A binder for this site on a MarR family transcriptional regulator from Streptosporangium faces a mixed chemical problem. The target's helices present aliphatic and aromatic side chains among histidines, hydroxyls and charged groups, so the binder has to cover greasy surface without stranding polar atoms away from water.

Target sequence: MNEEYSVRAWREVLAKHATTACALERELSDRHRLGMSEFEVLERMVEGGRGKYRVQEIADAVHLSQSACSRLIARLEKAGLVTRRICEDDRRGIFVGVTEDGRERHATALPTHRAVIGEIFGSPDGEGDREGPSGSGKAREYDGHDTDACSRLPAPTALRASS

The starting design is an 82-residue minibinder that meets the site with two helices.

Starting sequence: SKEEIEKRIKQLEEWLKALDALIEVFKEEIEATEEEIEESESEEEKAELKKRREKYEYERRFSFLLRDYLAKELEELKKKLQ

Computed backbone of the complex, before any changes:
């Protein structure tokens, strides 16, 4: 009957999908000078608990091609948030590690990231899912404030770092 | 409460199934757009179609990221019921 999902769930996800992408890019950029993909890379590295990662491991974790991830890593390195280590005697080549600045940037951005998702999809703690803001978050087509930028940011700006 | 957790689990399960469907929808839209690019006779039309493809690619990747995030919450809630 409803084999996999309801029309209601579909409509909810579709609406929340666009709102969340826009809000995450805006809030992380405005408050923490991070793109959404940059935050995801930092979080995967911090959560993994290892001192270094191959680029392909990071790319897989954040659903990027290796080349797009490599360009994202270069941007993070320029910002001082990760370092590339070329292990001269290591046949594996280039490894990436998070810096202390990267750990701090992730730690300070984490509550912002969780707040955006919790507001839109509900909180794991159970209180934040009280229907959220009573529908007031839907009418953002005015102002032109970053709404246009959010809707036109190629999701793969970090994925398509060539642009 | 246990009832609130069970309700949240059901909601997350439905949302995750819808996200999986959305990922497939975006894949189909990307493929269709690629066919239109191949058939296009205009460089201006090709440029517009390539922008559309990039938008669908972004939306599909974001769907994967959301799925990962919601799936993590679902797994944690199921542990709480055990």

Every structure here is computed, and every outcome comes from comparing predicted interfaces, not from measurement. Each mutant is made from the best design so far, called the parent sequence, and is judged against it.

## Mutant 1: position 62

What happens on changing phenylalanine 62 to glutamate? The binder's ring, on helix 2, rests against target His17, Thr20, Ala21, Leu24 and Met36.

Predicted affinity decreases, and the swap is dropped. Glu62 keeps only the Met36 contact and sits near target Glu25. A largely nonpolar patch beside an acid is probably a poor home for a negative charge.

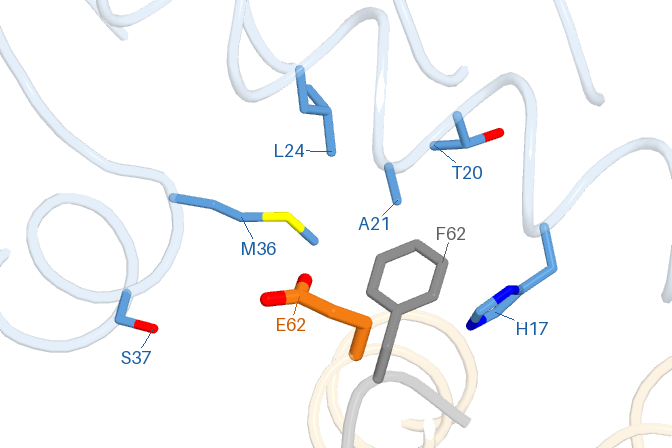
Phenylalanine 62 to glutamate, with the old side chain gray, the new one orange, and target residues including His17, Ala21 and Met36 blue. Dashes in these pictures mark polar contacts in a single prediction; some don't hold up in repeat predictions, and the text doesn't count them.

## Mutant 2: positions 18 and 70

How does the binder take alanine 18 to glycine together with leucine 70 to lysine? Ala18, on helix 1, nestles among target Tyr5, Trp10 and Val13, while Leu70, on helix 2, meets target Phe121.

The pair is predicted to be severely damaging and is discarded. The binder can no longer be placed reliably. Glycine may loosen the helix and lysine may spoil a nonpolar contact, but their effects cannot be separated.

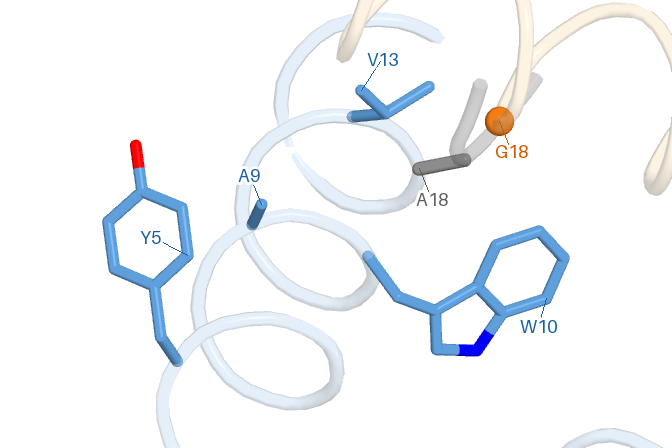
Alanine 18 to glycine, with target Tyr5, Ala9, Trp10 and Val13.

## Mutant 3: position 57

Does changing glutamate 57 to isoleucine matter? This helix 2 residue has no steady target partner in the parent sequence.

The swap is predicted to be tolerated, without gain, and is not kept. Ile57 finds no partner either, and binder Lys17 leaves target Glu4 and Tyr5 at no evident cost.

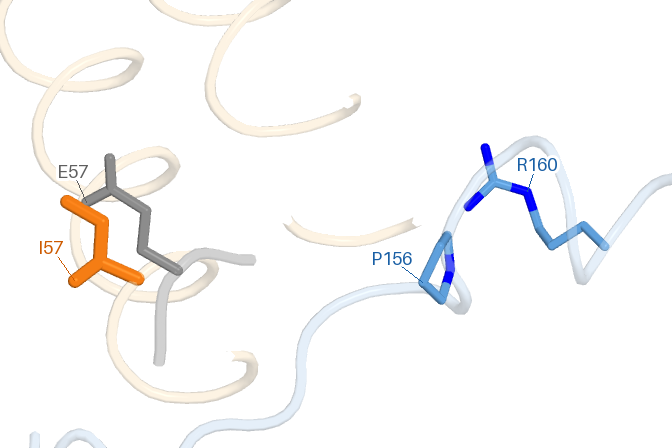
Glutamate 57 to isoleucine, with target Pro156 and Arg160.

## Mutant 4: positions 17 and 58

What follows from lysine 17 to tyrosine plus tyrosine 58 to isoleucine? Binder Lys17 lies along target Glu4 and Tyr5, and binder Tyr58 leans on target Met36.

The mutant comes out behind in the prediction and is set aside. Tyr17 only grazes target Ser6, as Ile58 does target Leu153, and binder Ala18 and Ala21 lose target Tyr5. Looser packing may be responsible, through either swap or both.

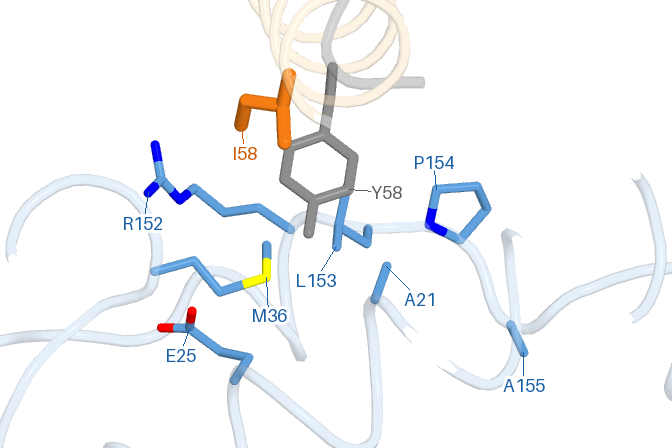
Tyrosine 58 to isoleucine, with target residues including Glu25, Met36 and Leu153.

## Mutant 5: positions 57 and 66

What about glutamate 57 to glutamine with leucine 66 to asparagine? Glu57 has no steady partner, while Leu66, further along binder helix 2, touches target His17 and Phe121.

Predicted affinity decreases sharply, so the parent sequence stands. Gln57 stays unengaged, and Asn66 hydrogen-bonds to His17 while still touching Phe121. Burying an amide in place of leucine is the likelier cost, although that swap is not tested alone.

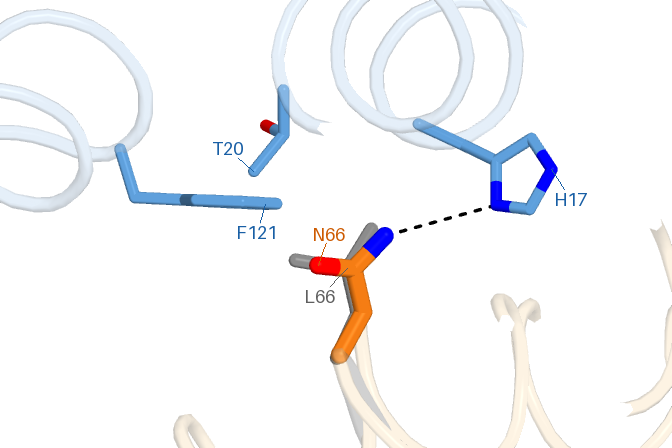
Leucine 66 to asparagine, with target His17, Thr20 and Phe121.

## Mutant 6: positions 29 and 62

How do glutamate 29 to glutamine and phenylalanine 62 to leucine fare together? Glu29, on binder helix 1, makes no lasting contact, and Phe62 covers the patch around target Ala21.

The pair is predicted to be advantageous and enters the parent sequence. Leu62 keeps target His17, Thr20, Ala21 and Met36 but gives up Leu24. The binder shifts, bringing its Phe26 against His17. A smaller nonpolar residue may let it settle better, though neither swap can be credited alone.

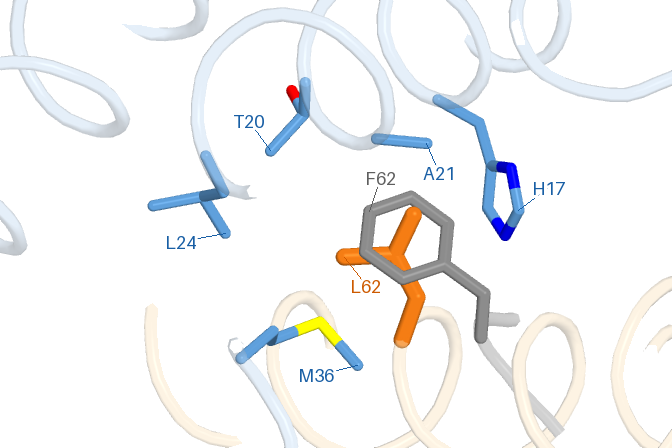
Phenylalanine 62 to leucine, with target His17, Thr20, Ala21, Leu24 and Met36.

## Mutant 7: position 68

What is the effect of aspartate 68 to isoleucine? Asp68, on binder helix 2, forms a salt bridge with target Arg44.

The mutant comes out behind in the prediction and is dropped. Ile68 merely brushes Arg44, and binder Glu54 and Glu57 lose their bridges to target Arg71. The loss of charge pairing is a plausible cause.

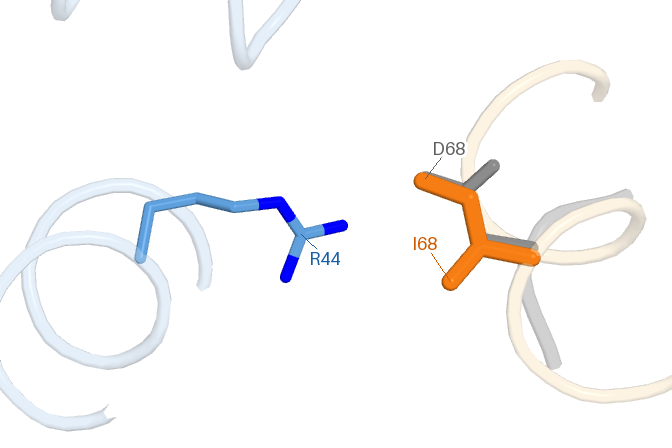
Aspartate 68 to isoleucine, with target Arg44.

## Mutant 8: position 54

What does a charge reversal, glutamate 54 to arginine, do? Glu54, on binder helix 2, pairs with target Arg71.

Predicted affinity is essentially unchanged, and the parent sequence stays. Arg54 has no steady partner, and the bridges from binder Glu57 to Arg71 and binder Arg61 to target Glu40 also disappear. These pairs seem dispensable, which points to the Arg44 bridge as the important loss in mutant 7.

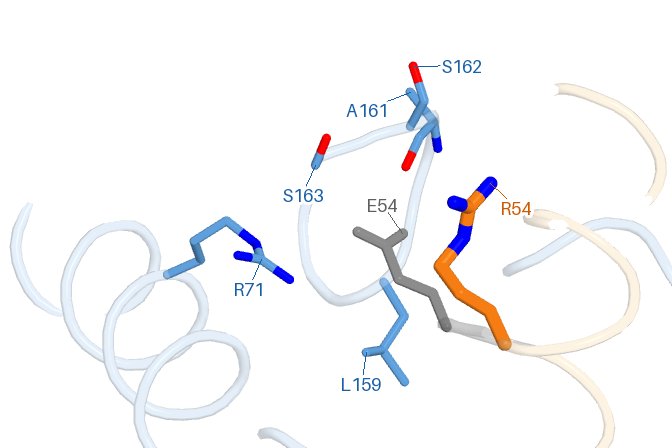
Glutamate 54 to arginine, with target residues including Arg71 and Leu159.

## Mutant 9: position 68

How does aspartate 68 to glutamine compare? The binder residue bridging to target Arg44 stays polar but loses its charge.

This swap is predicted to be damaging and is not kept. Gln68 makes only glancing contact with target Arg44 and Glu47, and the binder shifts. Since neither isoleucine nor glutamine substitutes, the negative charge probably matters.

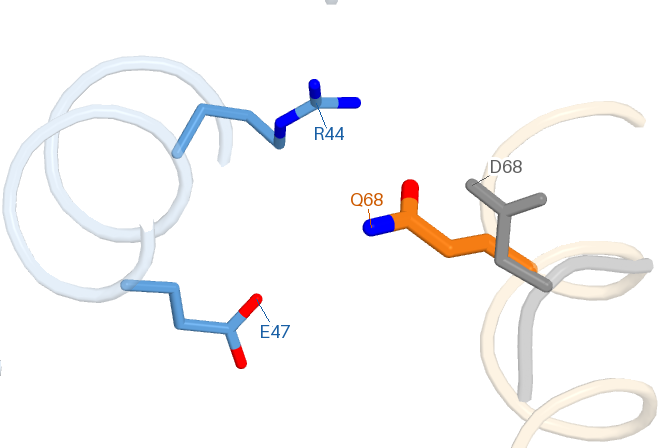
Aspartate 68 to glutamine, with target Arg44 and Glu47.

## Mutant 10: position 15

What comes of tryptophan 15 to leucine? Trp15, on binder helix 1, spreads over target Ala9, Val13, Lys16 and Phe121 and hydrogen-bonds to Glu12.

The mutant comes out far behind in the prediction and is discarded. No dependable binding arrangement emerges. Leucine has neither the broad ring nor its NH donor, and losing them likely removes an anchor.

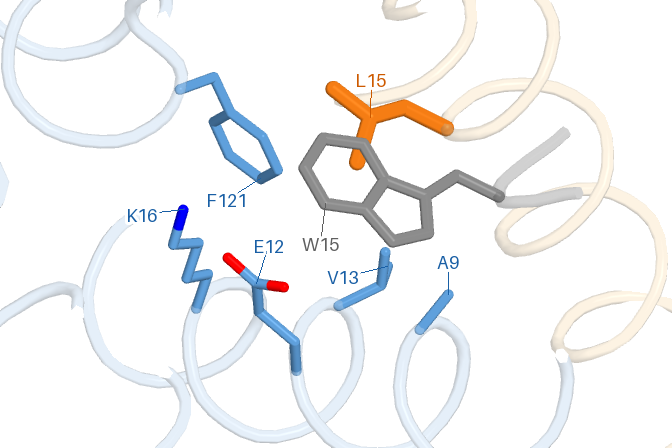
Tryptophan 15 to leucine, with target Ala9, Glu12, Val13, Lys16 and Phe121.

## Mutant 11: position 58

Where does tyrosine 58 to serine lead? In the current parent sequence, Tyr58 touches target Glu25 and Met36 and hydrogen-bonds to Glu25 and the Ala21 backbone.

Predicted affinity increases, and the swap is carried forward. Ser58 hydrogen-bonds to target Ser37, binder Ala18 regains target Tyr5, and binder Glu54 switches from target Arg71 to Arg75. A short hydroxyl side chain may allow a better fit, with a bond that the isoleucine of mutant 4 cannot offer.

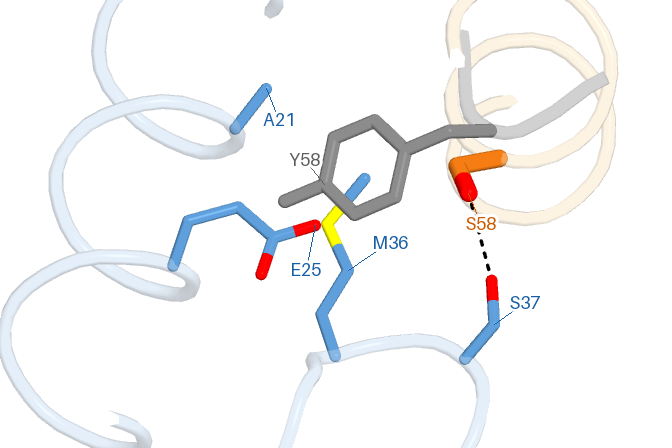
Tyrosine 58 to serine, with target Ala21, Glu25, Met36 and Ser37.

## Mutant 12: position 62

What does an isomeric swap, leucine 62 to isoleucine, change? Binder Leu62 sits against target His17, Thr20, Ala21 and Met36.

Predicted affinity decreases steeply, so leucine stays. Ile62 holds only His17 and Ala21, and the binder moves. Branching next to the backbone probably denies it the reach that leucine and phenylalanine share, suggesting that shape counts alongside greasiness.

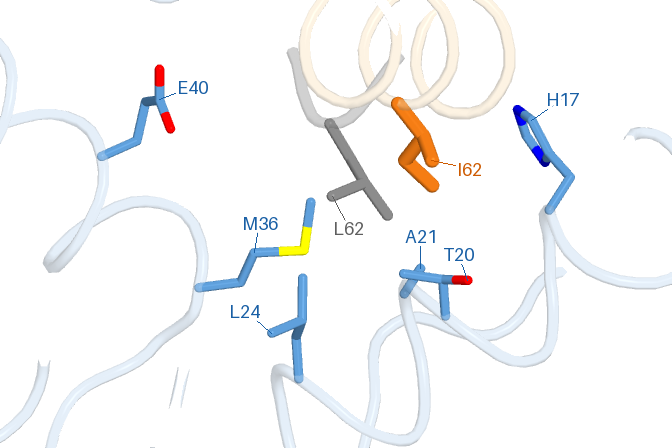
Leucine 62 to isoleucine, with target residues including His17, Thr20, Ala21 and Met36.

## Mutant 13: position 28

Does glutamate 28 to alanine make a difference? Glu28, on binder helix 1, has no consistent target contact.

The mutant comes out level in the prediction and is not adopted. Ala28 is equally unengaged. Contacts from binder Arg8 to target Pro124 and binder Leu22 to target Leu14 lapse without apparent penalty.

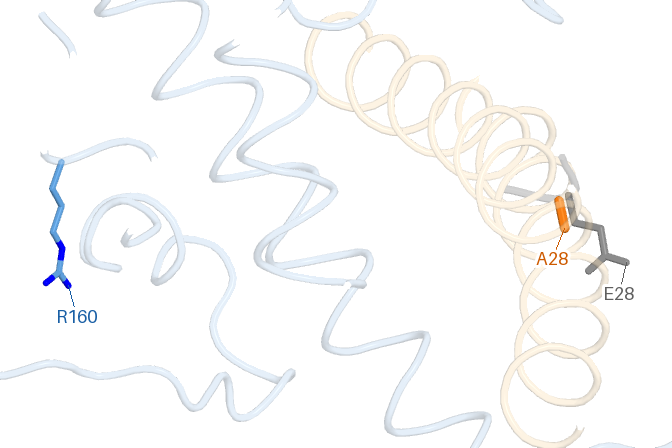
Glutamate 28 to alanine, with target Arg160.

## Mutant 14: position 28

And glutamate 28 to isoleucine, which replaces the same unpartnered acid with a bulkier nonpolar group?

The swap is predicted to be tolerated, with no gain, and Glu28 remains. Ile28 makes no steady contact, so this position likely lies outside the working interface.

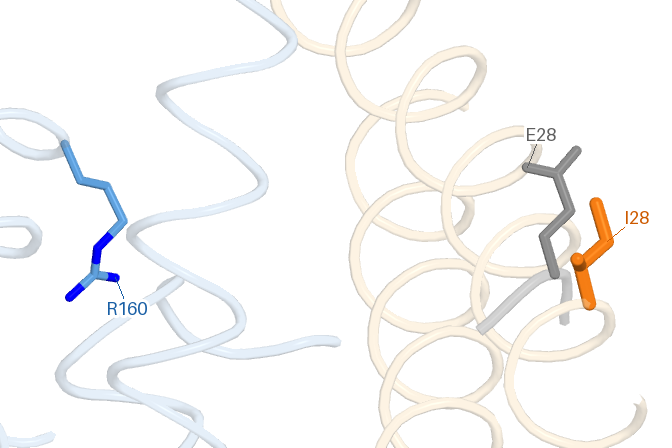
Glutamate 28 to isoleucine, with target Arg160.

## Mutant 15: position 65

What results from leucine 65 to threonine? Leu65, on binder helix 2, presses against target Glu40 and His113.

The mutant comes out ahead in the prediction and is kept. Thr65 still touches Glu40 and now hydrogen-bonds to it, while binder Arg61 loses its salt bridge to that residue. A hydroxyl probably suits the carboxylate better than a hydrocarbon does.

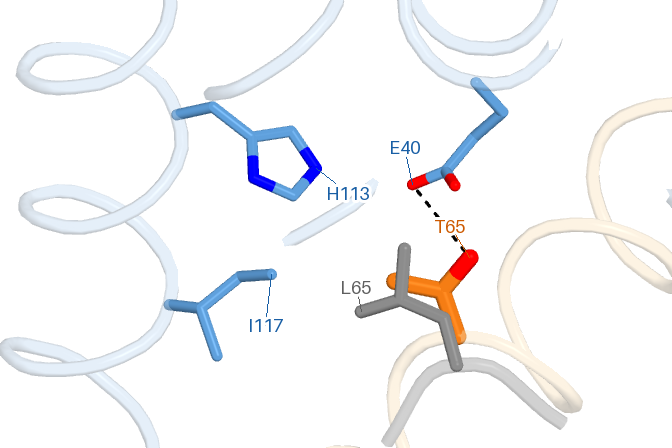
Leucine 65 to threonine, with target Glu40, His113 and Ile117.

## What this target wants from a binder

The best design overall is mutant 15, which carries Gln29, Ser58, Leu62 and Thr65 and comes out far ahead of the start in the prediction.

Final sequence: SKEEIEKRIKQLEEWLKALDALIEVFKEQIEATEEEIEESESEEEKAELKKRREKYESERRLSFTLRDYLAKELEELKKKLQ

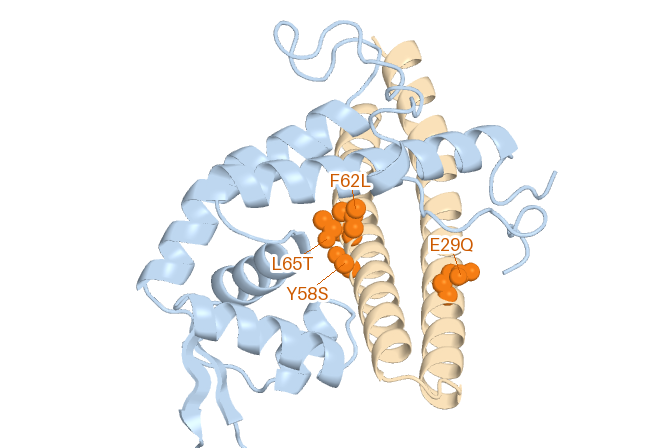
The final complex, with the target pale blue, the binder pale orange and the side chains that differ from the start as orange spheres.

The predictions favor a well-fitted nonpolar core. Binder position 15 wants tryptophan's broad ring over target Val13 and Phe121, and position 62 suits a leucine spanning target His17 to Met36. Binder Ala18, Leu66 and Leu70 also look worth keeping, though that evidence comes from paired swaps.

Around this core, they favor small hydroxyl side chains at binder positions 58 and 65, facing target Ser37 and Glu40. Aspartate is preferred at 68, although its bridge to target Arg44 is not a steady feature of the final model. Binder positions 28, 54 and 57 accept the single swaps tried.

The predictions argue against shrinking Trp15, neutralizing Asp68, or placing an acid or a beta-branched residue at 62. More tentatively, they warn against glycine at 18 and polar replacements for the leucines facing target Phe121.